# Substitutions in a minibinder against a bacterial pyrophosphokinase

The starting design is a 65-residue minibinder that sets two helices and a short strand against bacterial 2-amino-4-hydroxy-6-hydroxymethyldihydropteridine pyrophosphokinase. All structures and outcomes here come from computation, not from an assay.

Target sequence: MAEVYLSLGSNLGDREKYLKEAVKRLKSNRNIVLKNLSPIYETKPVGYLEQDNFLNAAILIETDLTPYELLDVTTSIEAELKRERTIKWGPRTIDIDILLYDGFILHDEKLTIPHPHMWERVFVLIPLRDINPSLNKNGLSIDELIQRLIDKQGVWLYKKDWCEEV

Starting design: QEPLSVREMRRYAAGDPLEQRTLEAVLADFRRRAGEPEVTITRDALGRFLDRQGPRLLAREAAAQ

In silico complex, binder last:
């Protein structure tokens, strides 16, 4: 089975509920095994003052799904949880991003692996470090990557343990 | 690990008919979904991927007829 890291984010409605629902739906897929779940972190949005803070988490799964089959699953979950939205811009109900898919390097309009922005995002890296502190980019440890980002403020622990709730 | 190109993936699978069919099914899936994406994979990850994906992907390809 392939090891896959996913990022979860929500800043609209009952944000914690949307994170839990996303994880529950991923776990219900018989081709997906949940291996690890980070704490939930809260982050301040950049640019829009009228948005709620994001809740973010990272998860580790194992799967038999190909990268594009997994994208279909994550896209379907996003669509199901976003069904009540009638306006297409602004805050997000749920985002599920594929960060890493084992040793795949894939470049496409619909799917890029490793995720093109993961290494610049403290709200991705902090939860990801909880799952795998040994991750690195070109020899730079995840700790070093977090330290080098100037906008470390505005990320704090929201909920430490939620694995019994999903 | 050095990532393998598609040609190198095919060389990896050439000694095993099941892996060869599995790899071609995966590559066909990528073409259907994304045209000609640039893809590489490490050798160890390719071995794990082909070993686990084969029966399901071959069954999926058969049902598509």
């Amino acid at each position: 089975m392939a090891e896959v890291y996913l990022s979860l984010g929500s800043n609209l409605g009952d944000r914690e509920k949307y994170l839990k629902e996303a994880v529950k739906r991923l776990k219900s897929n018989r081709n997906i095994v949940l291996k690890n779940l980070s704490p939930i972190y809260e982050t301040k949005p950049v640019g829009y003052l009228e948005q709620d803070n994001f809740l973010n988490a990272a998860i580790l799964i194992e799967t038999d799904l190909t990268p594009y089959e997994l994208l279909d699953v994550t896209t379907s979950i996003e669509a199901e949880l976003k069904r009540e939205r009638t306006i297409k811009w602004g805050p997000r109900t749920i985002d599920i991003d594929i960060l890493l898919y084992d040793g795949f390097i894939l470049h496409d309009e619909k799917l890029t692996i490793p995720h093109p922005h993961m290494w610049e995002r403290v709200f991705v890296l902090i939860p990801l470090r909880d799952i795998n502190p040994s991750l690195n980019k070109n020899g730079l440890s995840i700790d070093e990557l977090i330290q080098r980002l100037i906008d470390k403020q505005g990320v704090w622990l929201y909920k430490k343990d939620w694995c019994e709730e999903v | 690990q050095e990532p393998l190109s598609v040609r190198e993936m095919r060389r990896y699978a050439a000694g095993d008919p099941l892996e060869q069919r599995t790899l071609e099914a995966v590559l066909a899936d990528f073409r259907r979904r994304a045209g000609e994406p640039e893809v590489t994979i490490t050798r160890d990850a390719l071995g794990r991927f082909l070993d686990r994906q084969g029966p399901r992907l071959l069954a999926r390809e058969a049902a598509a007829q």

The binder's strand and the adjoining loop pair with the target's backbone at Gly103, Ile105 and His107. Helix 2 lies against the target's Pro67, Tyr68 and Phe104, while helix 3 reaches its Met1, Asp64 to Thr66, Glu69, Tyr101, Asp102 and Phe104. Each candidate carries one binder substitution and is compared with the parent, the best design up to that point.

## 1. P37E

With P37E, the modelled complex seems just as tightly bound, and the parent stays. In its loop, Pro37 touches the target's Leu106, whereas glutamate finds no lasting partner. Small contact shifts accompany the change, and the proline appears dispensable.

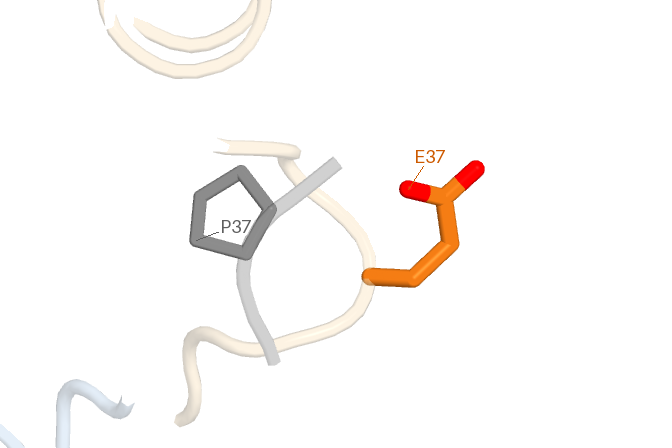
P37E, with the old binder laid onto the new pose, shows the old side chain in gray and the new in orange; target residues, blue in close-ups, are too distant to draw. Only one of the repeated predictions is pictured each time, with dashes for its possible hydrogen bonds; the text follows the consensus of the predictions, so the two can differ.

## 2. P3H

The predicted affinity of the P3H variant comes out far ahead, making it the parent. Proline and histidine both rest against the target's Ile105 from the N-terminal loop, so the contacts do not explain the gain.

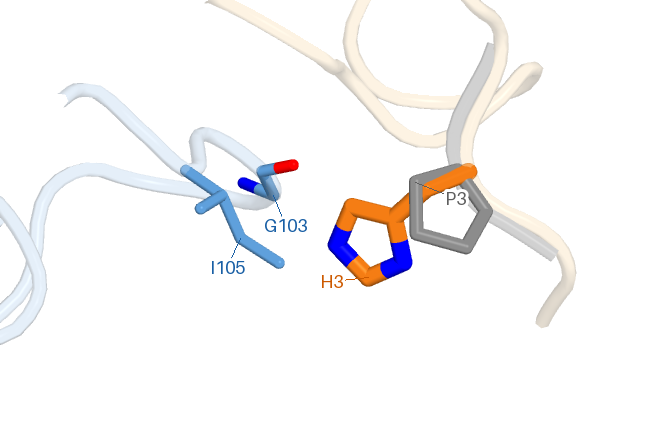
P3H beside the target's Gly103 and Ile105.

## 3. F30D

Predicted affinity after F30D is greatly reduced, and the substitution is dropped. From helix 2, Phe30 covers the target's Pro67, Tyr68 and Phe104; with aspartate, the binder cannot be placed reliably. A short, charged side chain probably suits this hydrophobic patch poorly.

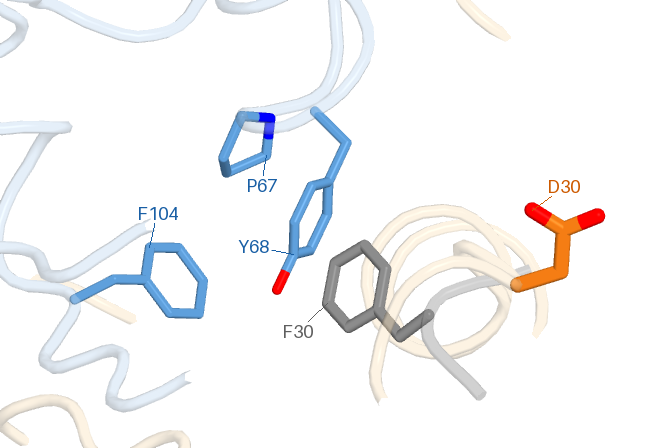
F30D with the target's Pro67, Tyr68 and Phe104.

## 4. E38L

E38L is estimated to diminish binding sharply and is discarded. Both residues make the strand's backbone hydrogen bond to the target's His107, leaving the loss unexplained by contacts.

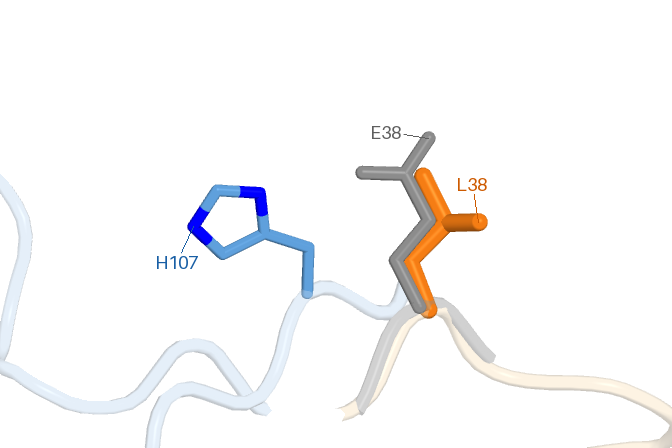
E38L next to the target's His107.

## 5. R33Q

With R33Q, predicted binding weakens greatly, so the parent stays. Arg33, in helix 2, touches the target's Tyr68 and forms a salt bridge with its Asp72. Glutamine keeps the Tyr68 contact and shows a backbone hydrogen bond to the target's Lys110. The salt bridge disappears, though this alone does not establish the cause.

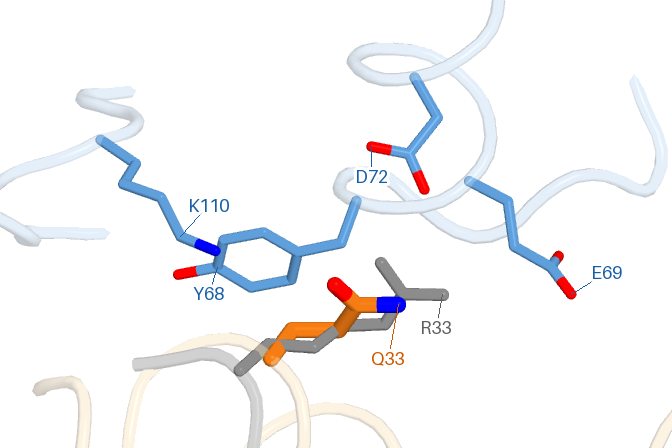
R33Q among the target's Tyr68, Glu69, Asp72 and Lys110.

## 6. A45V

With A45V, the modelled complex seems much more loosely bound, and the candidate is set aside. Ala45, in helix 3, sits against the target's Asp102 and Gly103; valine keeps only Asp102. Among other shifts, the binder's Asp29 nears the target's like-charged Glu69. The branched side chain may be too bulky for this close approach.

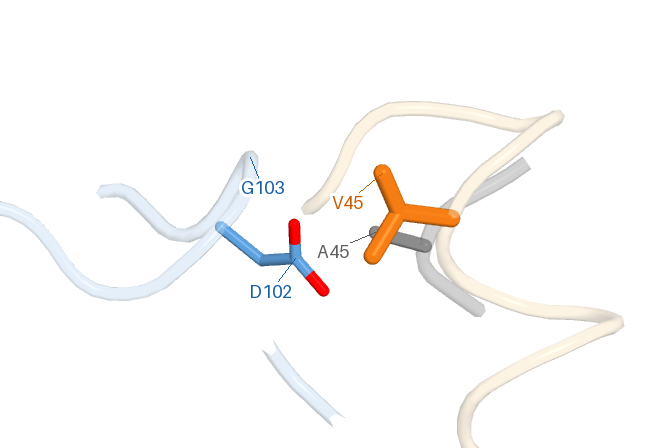
A45V against the target's Asp102 and Gly103.

## 7. R52V

The predicted affinity of the R52V variant comes out ahead, and it becomes the parent. Valine preserves arginine's contacts from helix 3 to the target's Met1 and Asp64. The binder's Phe49 also gains the target's Pro67, and its Gln53 gains Thr66, suggesting that a compact side chain lets the helix settle closer.

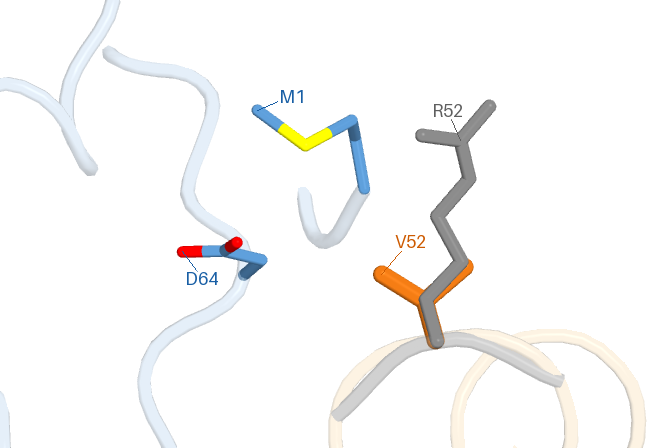
R52V near the target's Met1 and Asp64.

## 8. R33A

Predicted affinity after R33A is improved, and the substitution is carried forward. Alanine keeps the contact with the target's Tyr68 and the backbone hydrogen bond to its Lys110, while the binder's Gln53 gains a hydrogen bond to the target's Asp64 backbone. The Asp72 salt bridge and a few contacts elsewhere vanish. That bridge thus appears dispensable, and the contacts do not explain why glutamine fares so differently.

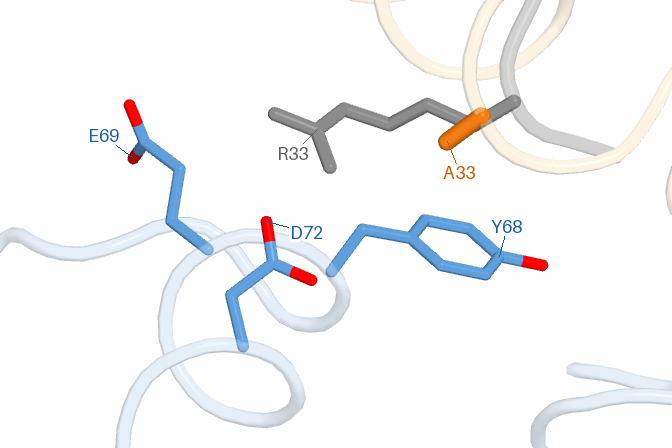
R33A with the target's Tyr68, Glu69 and Asp72.

## 9. F49E

F49E is estimated to diminish binding severely and is not kept. Phe49 extends from helix 3 onto the target's Thr66, Tyr101 and Phe104, whereas the glutamate variant has no dependable placement. Putting a charge in place of a ring on this largely aromatic surface is probably costly.

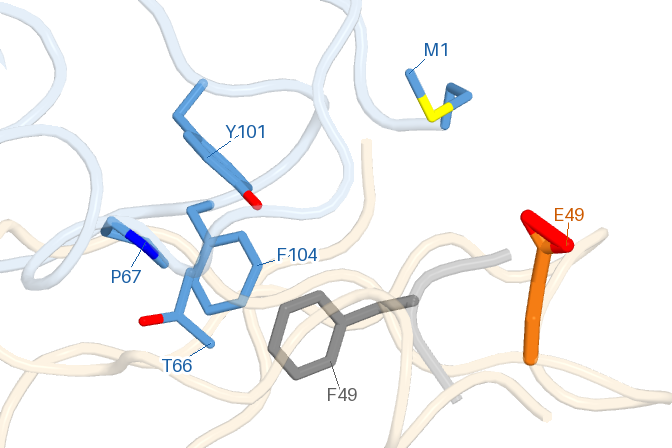
F49E, laid onto the earlier design's pose, with the target's Met1, Thr66, Pro67, Tyr101 and Phe104.

## 10. T42R

With T42R, predicted binding weakens, and the parent stays. Arginine retains this loop position's backbone hydrogen bond to the target's Gly103, lies against that residue and adds a salt bridge to Asp102. However, the binder's His3 and Ala45 lose Gly103, its Phe49 loses Thr66, and its Asp29 approaches the target's Glu69. These rearrangements may outweigh the new ion pair.

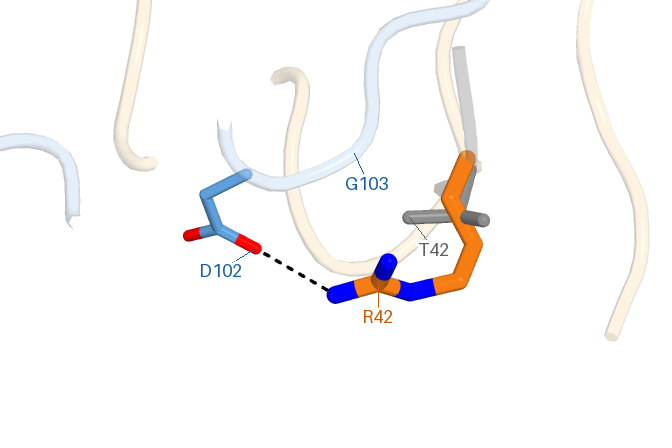
T42R beside the target's Asp102 and Gly103.

## 11. H3L

With H3L, the modelled complex seems just as tightly bound, and histidine is retained. In this parent, His3 touches the target's Ile105 and hydrogen-bonds to its Gly103 backbone. Leucine keeps only the Ile105 contact, so the hydrogen bond appears optional.

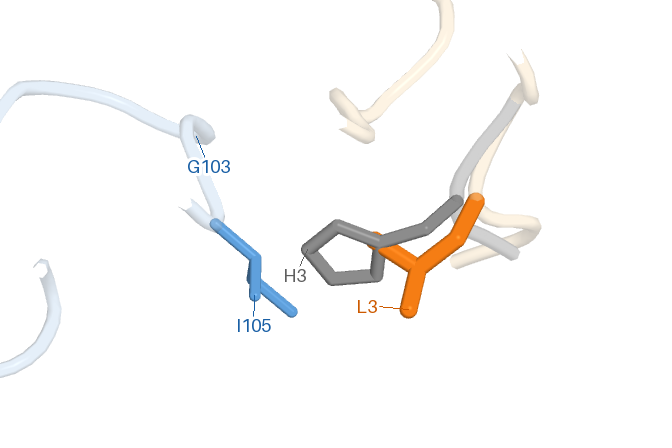
H3L near the target's Gly103 and Ile105.

## 12. E38S

The predicted affinity of the E38S variant comes out even, leaving the parent in place. The backbone hydrogen bond to the target's His107 persists. Since serine is tolerated and leucine is not, this position may prefer polarity without needing a charge.

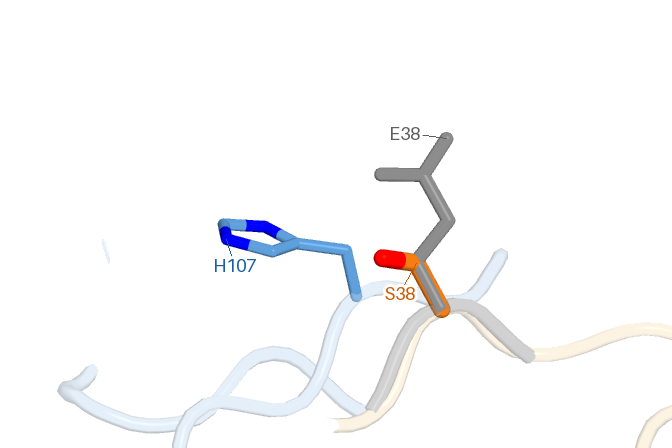
E38S alongside the target's His107.

## 13. R56H

Predicted affinity after R56H is reduced, and arginine stays. From helix 3, Arg56 forms salt bridges with the target's Asp64 and Glu69 and hydrogen-bonds to the Asp64 backbone. Histidine makes only a hydrogen bond to Asp64, and the binder's Val52 loses the target's Met1. Shorter and mostly neutral, histidine probably cannot span the acidic pair.

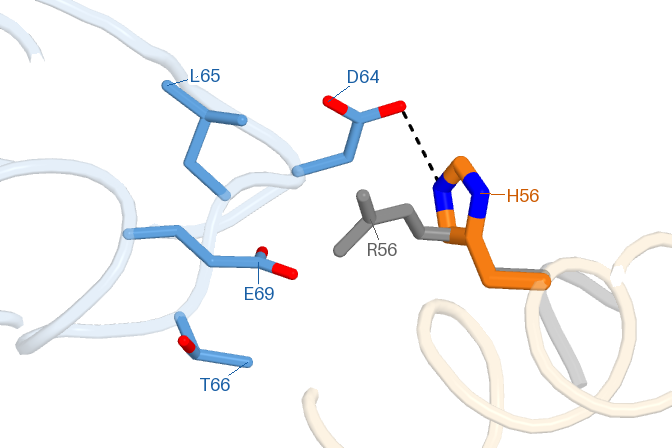
R56H with the target's Asp64, Leu65, Thr66 and Glu69.

## 14. A45V

On the present parent, A45V is estimated to diminish binding sharply and is discarded. Valine trades alanine's contact with the target's Gly103 for Asp102 and Phe104. Among other shifts, the binder's Thr42 loses its backbone hydrogen bond to Gly103, consistent with extra bulk prying this edge apart.

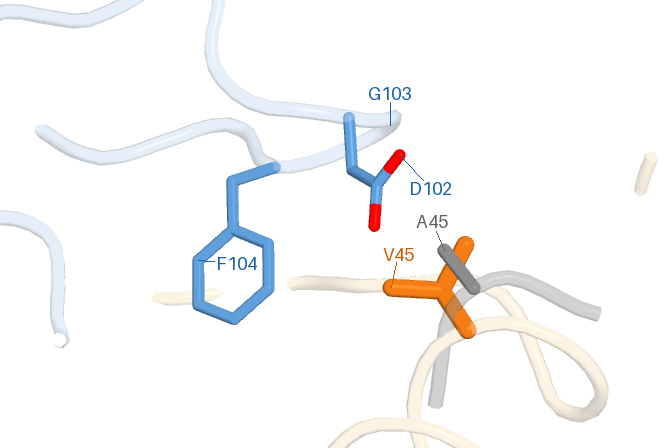
A45V among the target's Asp102, Gly103 and Phe104.

## 15. V26T

With V26T, predicted binding holds steady, and the parent stays. Neither residue engages the target consistently from this helix 2 position, which may be why a polar replacement of similar size matters little.

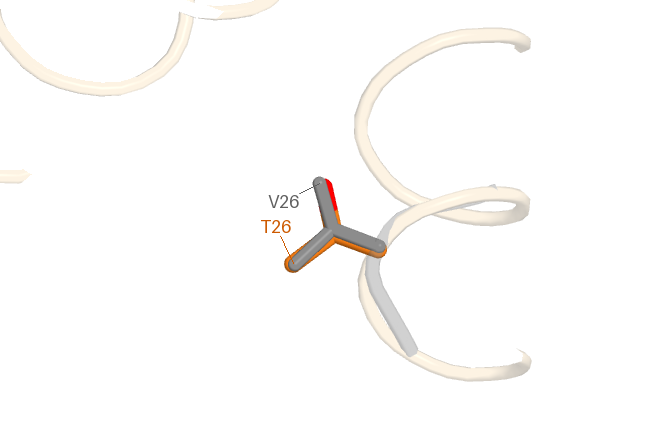
V26T, with no target residue near enough to draw.

## 16. F30S

With F30S, the modelled complex seems far more loosely bound, and phenylalanine stays. Serine touches the target's Tyr68 but gives up Pro67 and Phe104. The binder's Ala33 and Ala34 also lose Tyr68, and contacts gained elsewhere apparently do not compensate. As even an uncharged replacement fares poorly, the ring's hydrophobic bulk probably matters.

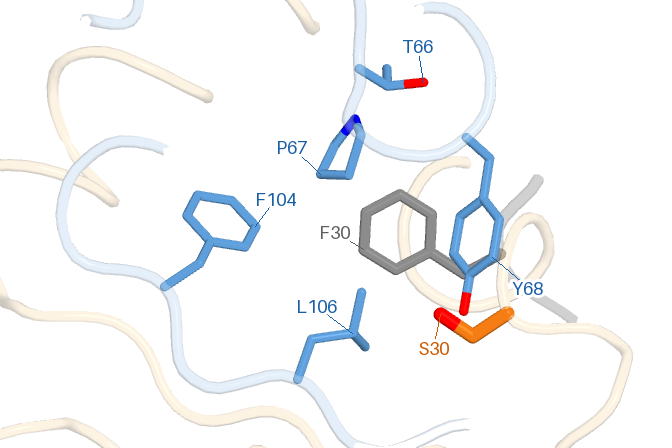
F30S with the target's Thr66, Pro67, Tyr68, Phe104 and Leu106.

## The final design and what the target favors

The best design overall combines P3H, R52V and R33A. Its interface is modelled with confidence, and it is predicted to bind far better than the start.

Final design: QEHLSVREMRRYAAGDPLEQRTLEAVLADFRRAAGEPEVTITRDALGRFLDVQGPRLLAREAAAQ

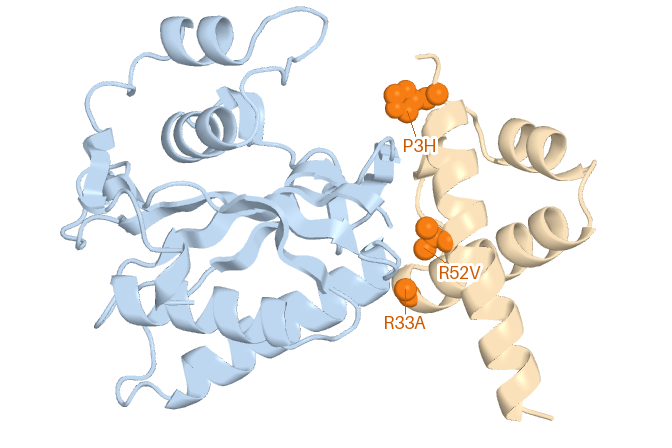
The final complex, with the target in pale blue, the binder in pale orange and the side chains that differ from the start as orange spheres.

The predictions favor large hydrophobic side chains at binder positions 30 and 49, where phenylalanines flank the target's Phe104 and cover its Pro67, Tyr68 and Tyr101. Backbone pairing runs through binder positions 38, 40 and 42, and a long, positive side chain at 56 suits the target's Asp64 and Glu69. Compact residues are preferred nearby: alanine at 33 and 45, and valine at 52. Histidine or leucine serves at 3, against the target's Ile105, and glutamate or serine at 38.

The predictions disfavor small polar or acidic replacements for the phenylalanines, added bulk at 45, leucine at 38, glutamine at 33, histidine at 56 and arginine at 42. They also caution against judging by salt bridges alone, since computed binding falls when one is added at 42 and rises when alanine removes one at 33.